# A minibinder against phosphoglycerate mutase: design review

The target was phosphoglycerate mutase from Betaproteobacteria, possibly a single domain of the full protein. The site centered on a helix and a neighboring strand, with charged side chains at one end and a hydrophobic patch at the other. All structures and binding effects described here were computed, and none was measured.

Target sequence: MLRHGDIDHDGRLIGLTDLPLTELGQQQLEHSWKRISNLAPVTCIATSPLQRCREFAVKQALSGSLTLKVDPRFAEMDFGGWDGQPVADLEQAHPGWGDALADGRLSPPGGETFEQFRTRALAGLADWMTEARGSHRLLVTHGGVITVLMAELLGTEFAVAKLMTVQRGGFVQLSMLEGHPAYLLRLESACAD

Starting minibinder, 63 residues: SQFDVYMDVLRDPKTSPQIVRVLVQYLAKDHELTPAQKAELRKYIKEAAKKPKLKFLKDFKGF

Backbone model:
Amino acid sequence: MLRHGDIDHDGRLIGLTDLPLTELGQQQLEHSWKRISNLAPVTCIATSPLQRCREFAVKQALSGSLTLKVDPRFAEMDFGGWDGQPVADLEQAHPGWGDALADGRLSPPGGETFEQFRTRALAGLADWMTEARGSHRLLVTHGGVITVLMAELLGTEFAVAKLMTVQRGGFVQLSMLEGHPAYLLRLESACAD
Amino acid sequence: SQFDVYMDVLRDPKTSPQIVRVLVQYLAKDHELTPAQKAELRKYIKEAAKKPKLKFLKDFKGF
Repeated sequence: MLRHGDIDHDGRLIGLTDLPLTELGQQQLEHSWKRISNLAPVTCIATSPLQRCREFAVKQALSGSLTLKVDPRFAEMDFGGWDGQPVADLEQAHPGWGDALADGRLSPPGGETFEQFRTRALAGLADWMTEARGSHRLLVTHGGVITVLMAELLGTEFAVAKLMTVQRGGFVQLSMLEGHPAYLLRLESACAD
Repeated sequence: SQFDVYMDVLRDPKTSPQIVRVLVQYLAKDHELTPAQKAELRKYIKEAAKKPKLKFLKDFKGF
């Protein structure tokens, strides 16, 4: 799973607000793609529909003649009225809001609940795992989606998966074994090894 | 189909002009397109070329 690169977020919480990648963000993804291509022969890409993910995913799919899926279920969480607000203001108003959100104790006004977010991300993954069975698969998505999917695939809690931080432009490689939890093979930043 | 996935990308107003360029070039070279798919792509090119950021499509002659 590859997290989109740098964006001009200005310290704000960005969910469905459709910001483009910065030049750095594009370079981060290009660097990670070279790493990923050397590790496995990717044949299938699924992507969030948001431009910070999709622009790069389309570019790579065309370059390698890969199968592309654009799935809205891999979009970042709908933060509703919190979208575009300074993260510092949310932390001050709601200390530990990330944990409260994940526990269902707090929800963004006019957005989706964490359980709605989790359910759609898992449904998207389940469908894509069936469609791309036996392939080397790349998902281009967001930090929240990666954390939800890692928790499910590794058979652990979201709070534990959240400690396995995937930086913007970084990626996680999982090995899948039928009937067993996945194995975490790599967690990489966009920087060169 | 992959053609339909790429046409959805082309129709999104947030798709960058650089992606539109490479995607139109890629689809126009696809010998496996049906006559209906070719007509759909030509219709897209004609309408999209009216947009200032995409006027380079007016000079697209490969299709």

In the starting model, the binder's first helix laid Gln2, Val5, Tyr6 and Val9 across target Thr67, Leu68, Leu62 and Val58. The following loop brought binder Asp12, Thr15 and Ser16 to target Arg54 and Glu55. From the binder's second helix, Ile19 met target Glu55 and Val58, while Leu23 and Tyr26 met target Leu62.

## The second helix at target Leu62

The Tyr26Gln change in the binder's second helix was predicted to diminish binding relative to the starting design. Tyrosine had rested against target Leu62, whereas the glutamine mutant could not be placed reliably on the target. A flexible polar amide was probably a poor substitute for a ring beside leucine, and the starting sequence remained the working design.

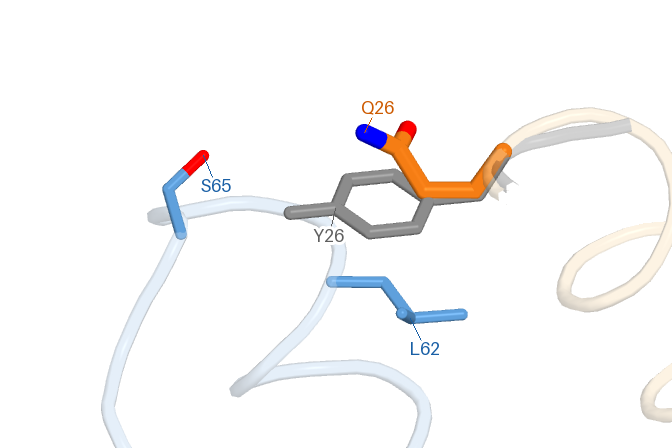
Tyr26Gln overlaid on the earlier design's pose, with the old side chain in gray, the new one in orange, and target Leu62 and Ser65 in blue. These views use one predicted model apiece and draw its polar contacts as dashes; the discussion ignores those that don't recur across predictions.

Tyr26His, at the same position, was predicted to boost binding. Histidine kept the contact with target Leu62, and binder Leu23 gained one with target Val58. The smaller ring may have preserved a flat packing face while letting the helix settle differently. This mutant became the working design.

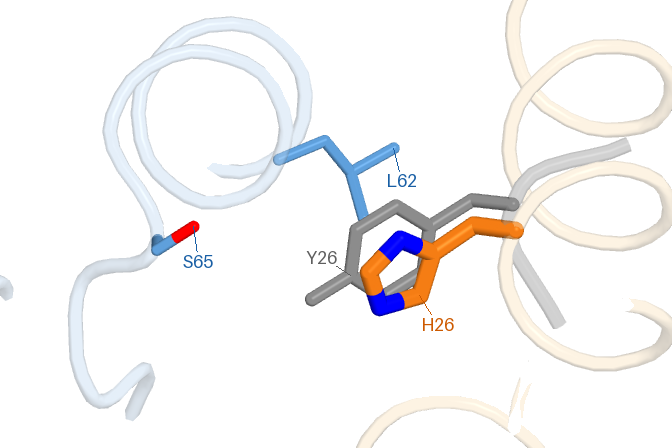
Tyr26His beside target Leu62 and Ser65.

## The loop and second helix along the target helix

In the binder's loop, Ser16Ala was predicted to destabilize the complex severely. Serine had hydrogen-bonded to target Glu55 through both its side chain and its backbone, and with alanine the model found no dependable binding arrangement. Because alanine is serine without the hydroxyl, that group likely anchored the loop to the carboxylate. Ser16 stayed.

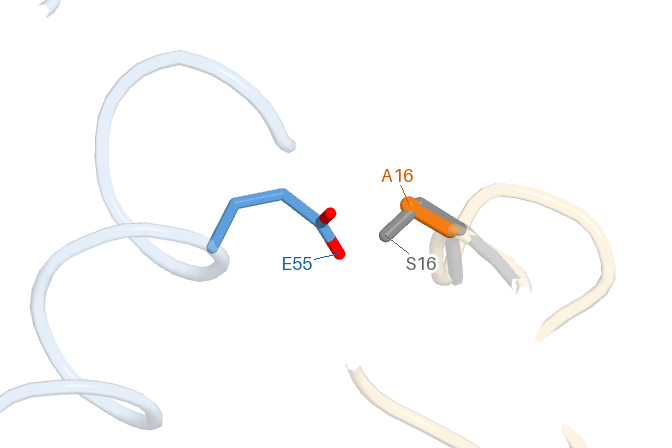
Ser16Ala superimposed on the earlier design's pose, with target Glu55.

Back on the second helix, His26Ile was predicted to diminish binding sharply and was dropped. The histidine ring had lain on target Leu62, but the isoleucine mutant's position on the target was uncertain. Hydrophobicity alone seemed insufficient here, perhaps because a branched side chain could not reproduce the ring's shape.

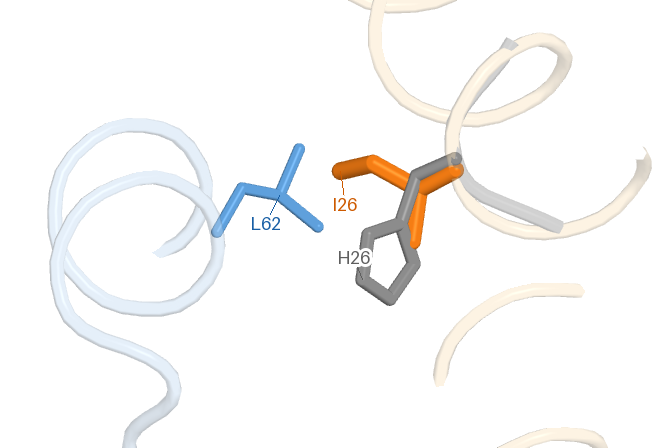
His26Ile placed on the earlier design's pose, next to target Leu62.

## Around the charged end of the site

The loop change Lys14Asn was predicted to stabilize the complex. Lysine had only grazed target Asp18, Gln51, Arg54 and Glu55. Asparagine packed against Asp18, in a target loop, and hydrogen-bonded to it, while binder Val9 picked up a contact with target Arg54. A short amide plausibly offered a better-positioned partner than the long, mobile lysine. Asn14 joined His26 in the working design.

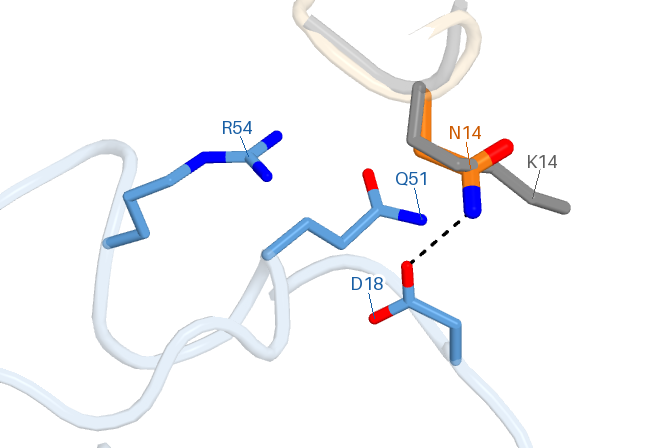
Lys14Asn with target Asp18, Gln51 and Arg54.

Near the start of the second helix, Ile19Glu was predicted to destabilize the complex. Isoleucine had covered target Glu55 and Val58. Glutamate formed a salt bridge with target Arg54, but it gave up Val58 and put a negative charge close to Glu55. Binder Asp12 also stopped packing against Arg54, and binder Ser16 lost its backbone hydrogen bond to Glu55. Repulsion and lost contacts apparently outweighed the new ion pair, so Ile19 was retained.

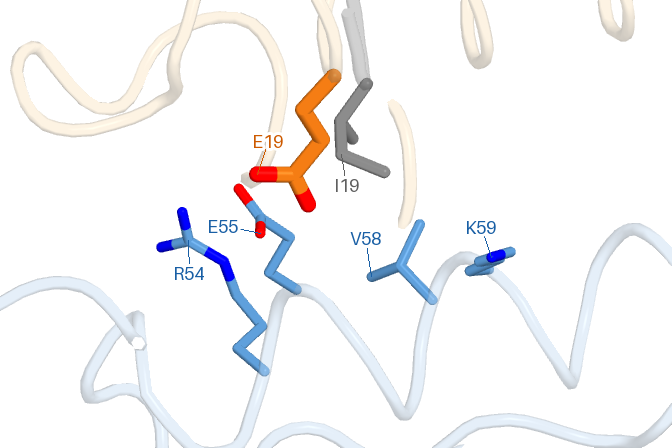
Ile19Glu among target Arg54, Glu55, Val58 and Lys59.

For Thr15Ile, in the loop, the prediction was greatly diminished binding. Threonine had made a hydrogen bond to target Arg54, whereas isoleucine hardly reached either Arg54 or Glu55. Both side chains branch at the beta carbon, which suggested that the missing hydroxyl or the added bulk was responsible. The working design kept Thr15.

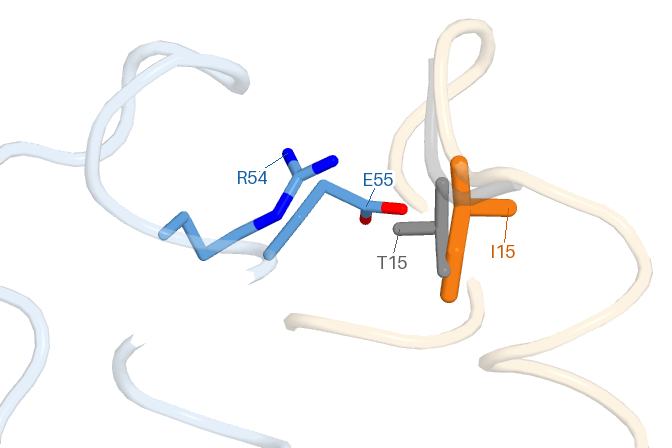
Thr15Ile near target Arg54 and Glu55.

## The second helix over target Val58 and Leu62

His26Glu was predicted to destabilize the complex substantially and was set aside. Glutamate still lay against target Leu62, as histidine had, so the contacts did not explain the result. One possible cost was holding a carboxylate against a nonpolar side chain.

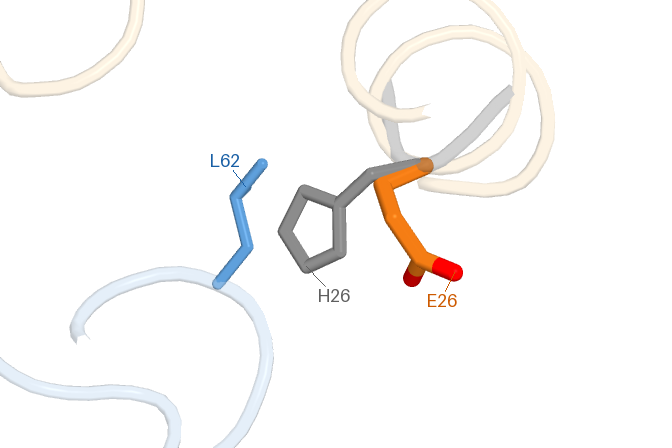
His26Glu alongside target Leu62.

With His26Leu, binding was predicted to diminish steeply. Leucine might seem a natural partner for target Leu62, which histidine had contacted, yet this mutant had no well-defined placement. Taken together, the variants at position 26 suggested a preference for a flat aromatic ring over either aliphatic or flexible polar chains. His26 remained.

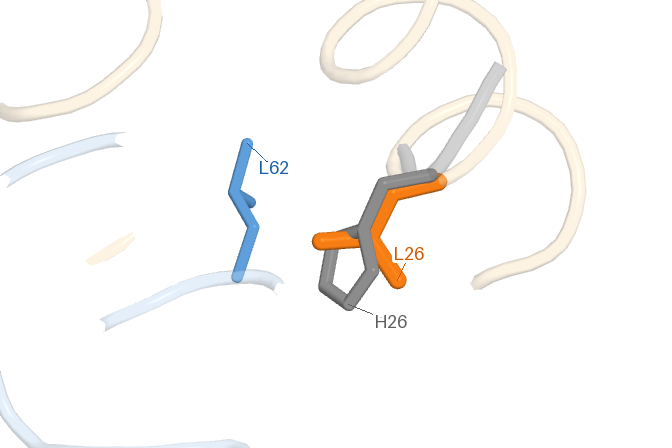
His26Leu overlaid on the earlier design's pose, with target Leu62.

One helical turn earlier, Leu23Ile was predicted to boost binding. In the working design at that stage, leucine leaned on target Leu62, while isoleucine sat against target Val58 instead. The two residues are isomers, so moving the branch closer to the backbone probably gave a better fit at the same size. Ile23 was carried forward with Asn14 and His26.

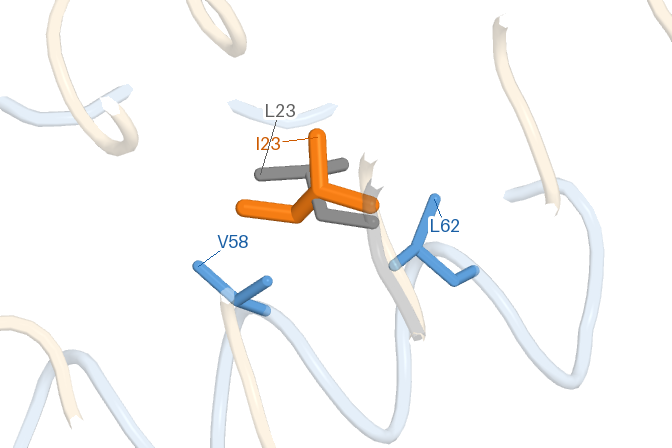
Leu23Ile with target Val58 and Leu62.

Shortening that side chain with Ile23Val was predicted to leave binding essentially unchanged. Where isoleucine had packed against target Val58, valine only brushed Val58 and Leu62, and binder Val9 lost its contact with target Arg54. The thinner contacts did not account for the even result, although they implied some tolerance for a smaller residue. Ile23 stayed in the working design.

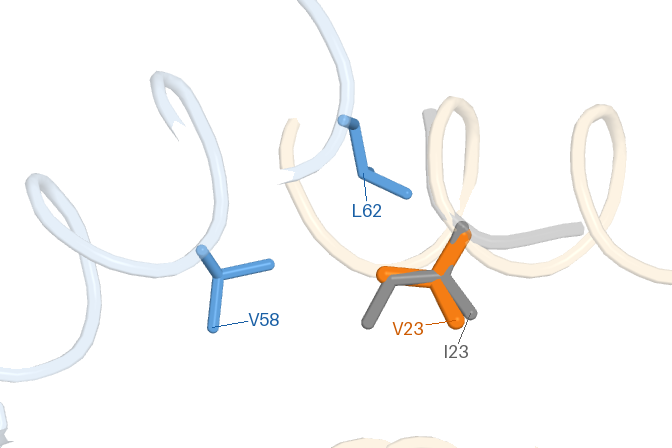
Ile23Val facing target Val58 and Leu62.

Enlarging it with Ile23Trp was predicted to destabilize the complex greatly. Isoleucine had fitted against target Val58, but the tryptophan mutant could not be positioned with confidence. The indole was probably too bulky for the space between the binder and target helices, and the change was not kept.

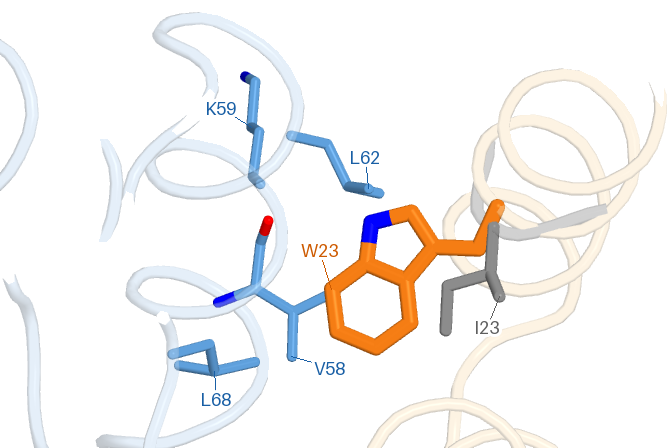
Ile23Trp superimposed on the earlier design's pose, with target Val58, Lys59, Leu62 and Leu68.

## The loops flanking the second helix

His31Lys, in the loop after the second helix, was predicted neither to boost nor to diminish binding appreciably. Neither residue made a consistent contact with the target, which likely explained the indifference to added positive charge. His31 was left in place.

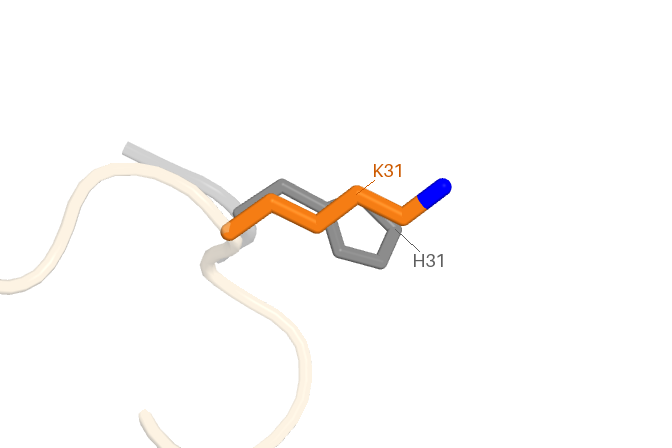
His31Lys, with no target residue near enough to be drawn.

In the loop before that helix, Asp12Leu left the predicted stability of the complex about the same. Aspartate had both packed against target Arg54 and formed a salt bridge with it, and leucine kept only the packing. The backbone of binder Pro13 gained a hydrogen bond to Arg54 and binder Asn14 met target Gln51, while binder Val9 lost touch with Arg54. These gains and losses may have balanced. The working design retained Asp12.

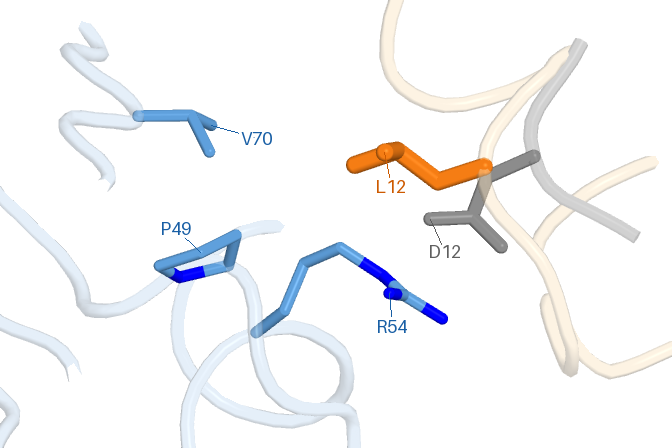
Asp12Leu with target Pro49, Arg54 and Val70.

Ser16Asn, in the same loop, was predicted to diminish binding and was not adopted. Serine's hydrogen bonds to target Glu55 gave way to a glancing contact, and binder Asn14 lost its hydrogen bond to target Asp18. Read alongside the alanine mutant, this suggested that the position needed a small hydroxyl at a particular distance, which a larger polar group could not supply.

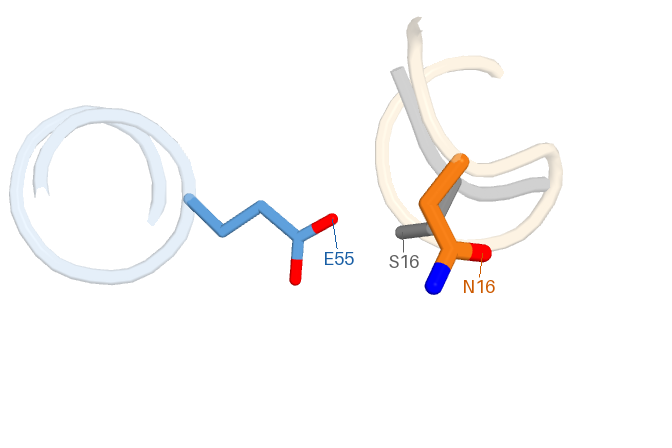
Ser16Asn next to target Glu55.

## The interface as a whole

The best design overall combined Lys14Asn, Leu23Ile and Tyr26His, which together were predicted to boost binding greatly over the starting design. Its interface was modelled with confidence.

Final sequence: SQFDVYMDVLRDPNTSPQIVRVIVQHLAKDHELTPAQKAELRKYIKEAAKKPKLKFLKDFKGF

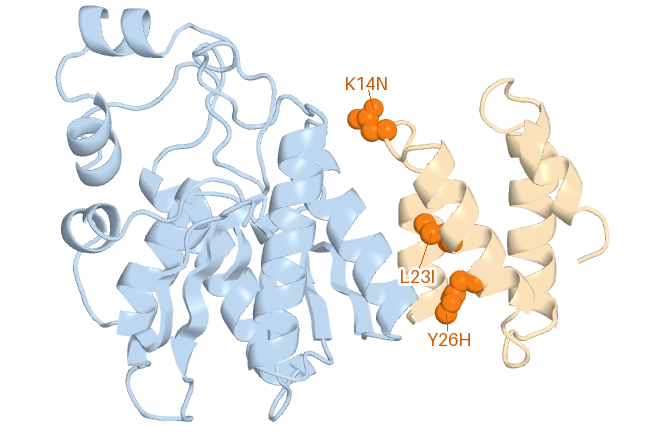
The final complex, with the target in pale blue, the binder in pale orange, and side chains that differ from the start as orange spheres.

At the charged end of the site, the predictions favored short polar side chains in the binder's loop: Asn14 for target Asp18, Thr15 for target Arg54, and Ser16 for target Glu55. The hydroxyl-bearing residues appeared more important than binder Asp12's salt bridge, which could be traded for other contacts.

Along the target helix, they favored medium-sized branched hydrophobic residues at binder positions 19 and 23, against target Val58, with valine tolerated at 23. Histidine was preferred at binder position 26, where it shared target Leu62 with binder Val22. Binder Gln2, Val5, Tyr6 and Val9 completed the interface, including a hydrogen bond from Gln2 to the backbone of target Leu68, but neither these residues nor Val22 were varied.

The predictions argued against removing the hydroxyl at binder position 15 or 16, placing glutamate at 19 or 26, crowding 23 with a large aromatic group, or exchanging the ring at 26 for an open chain.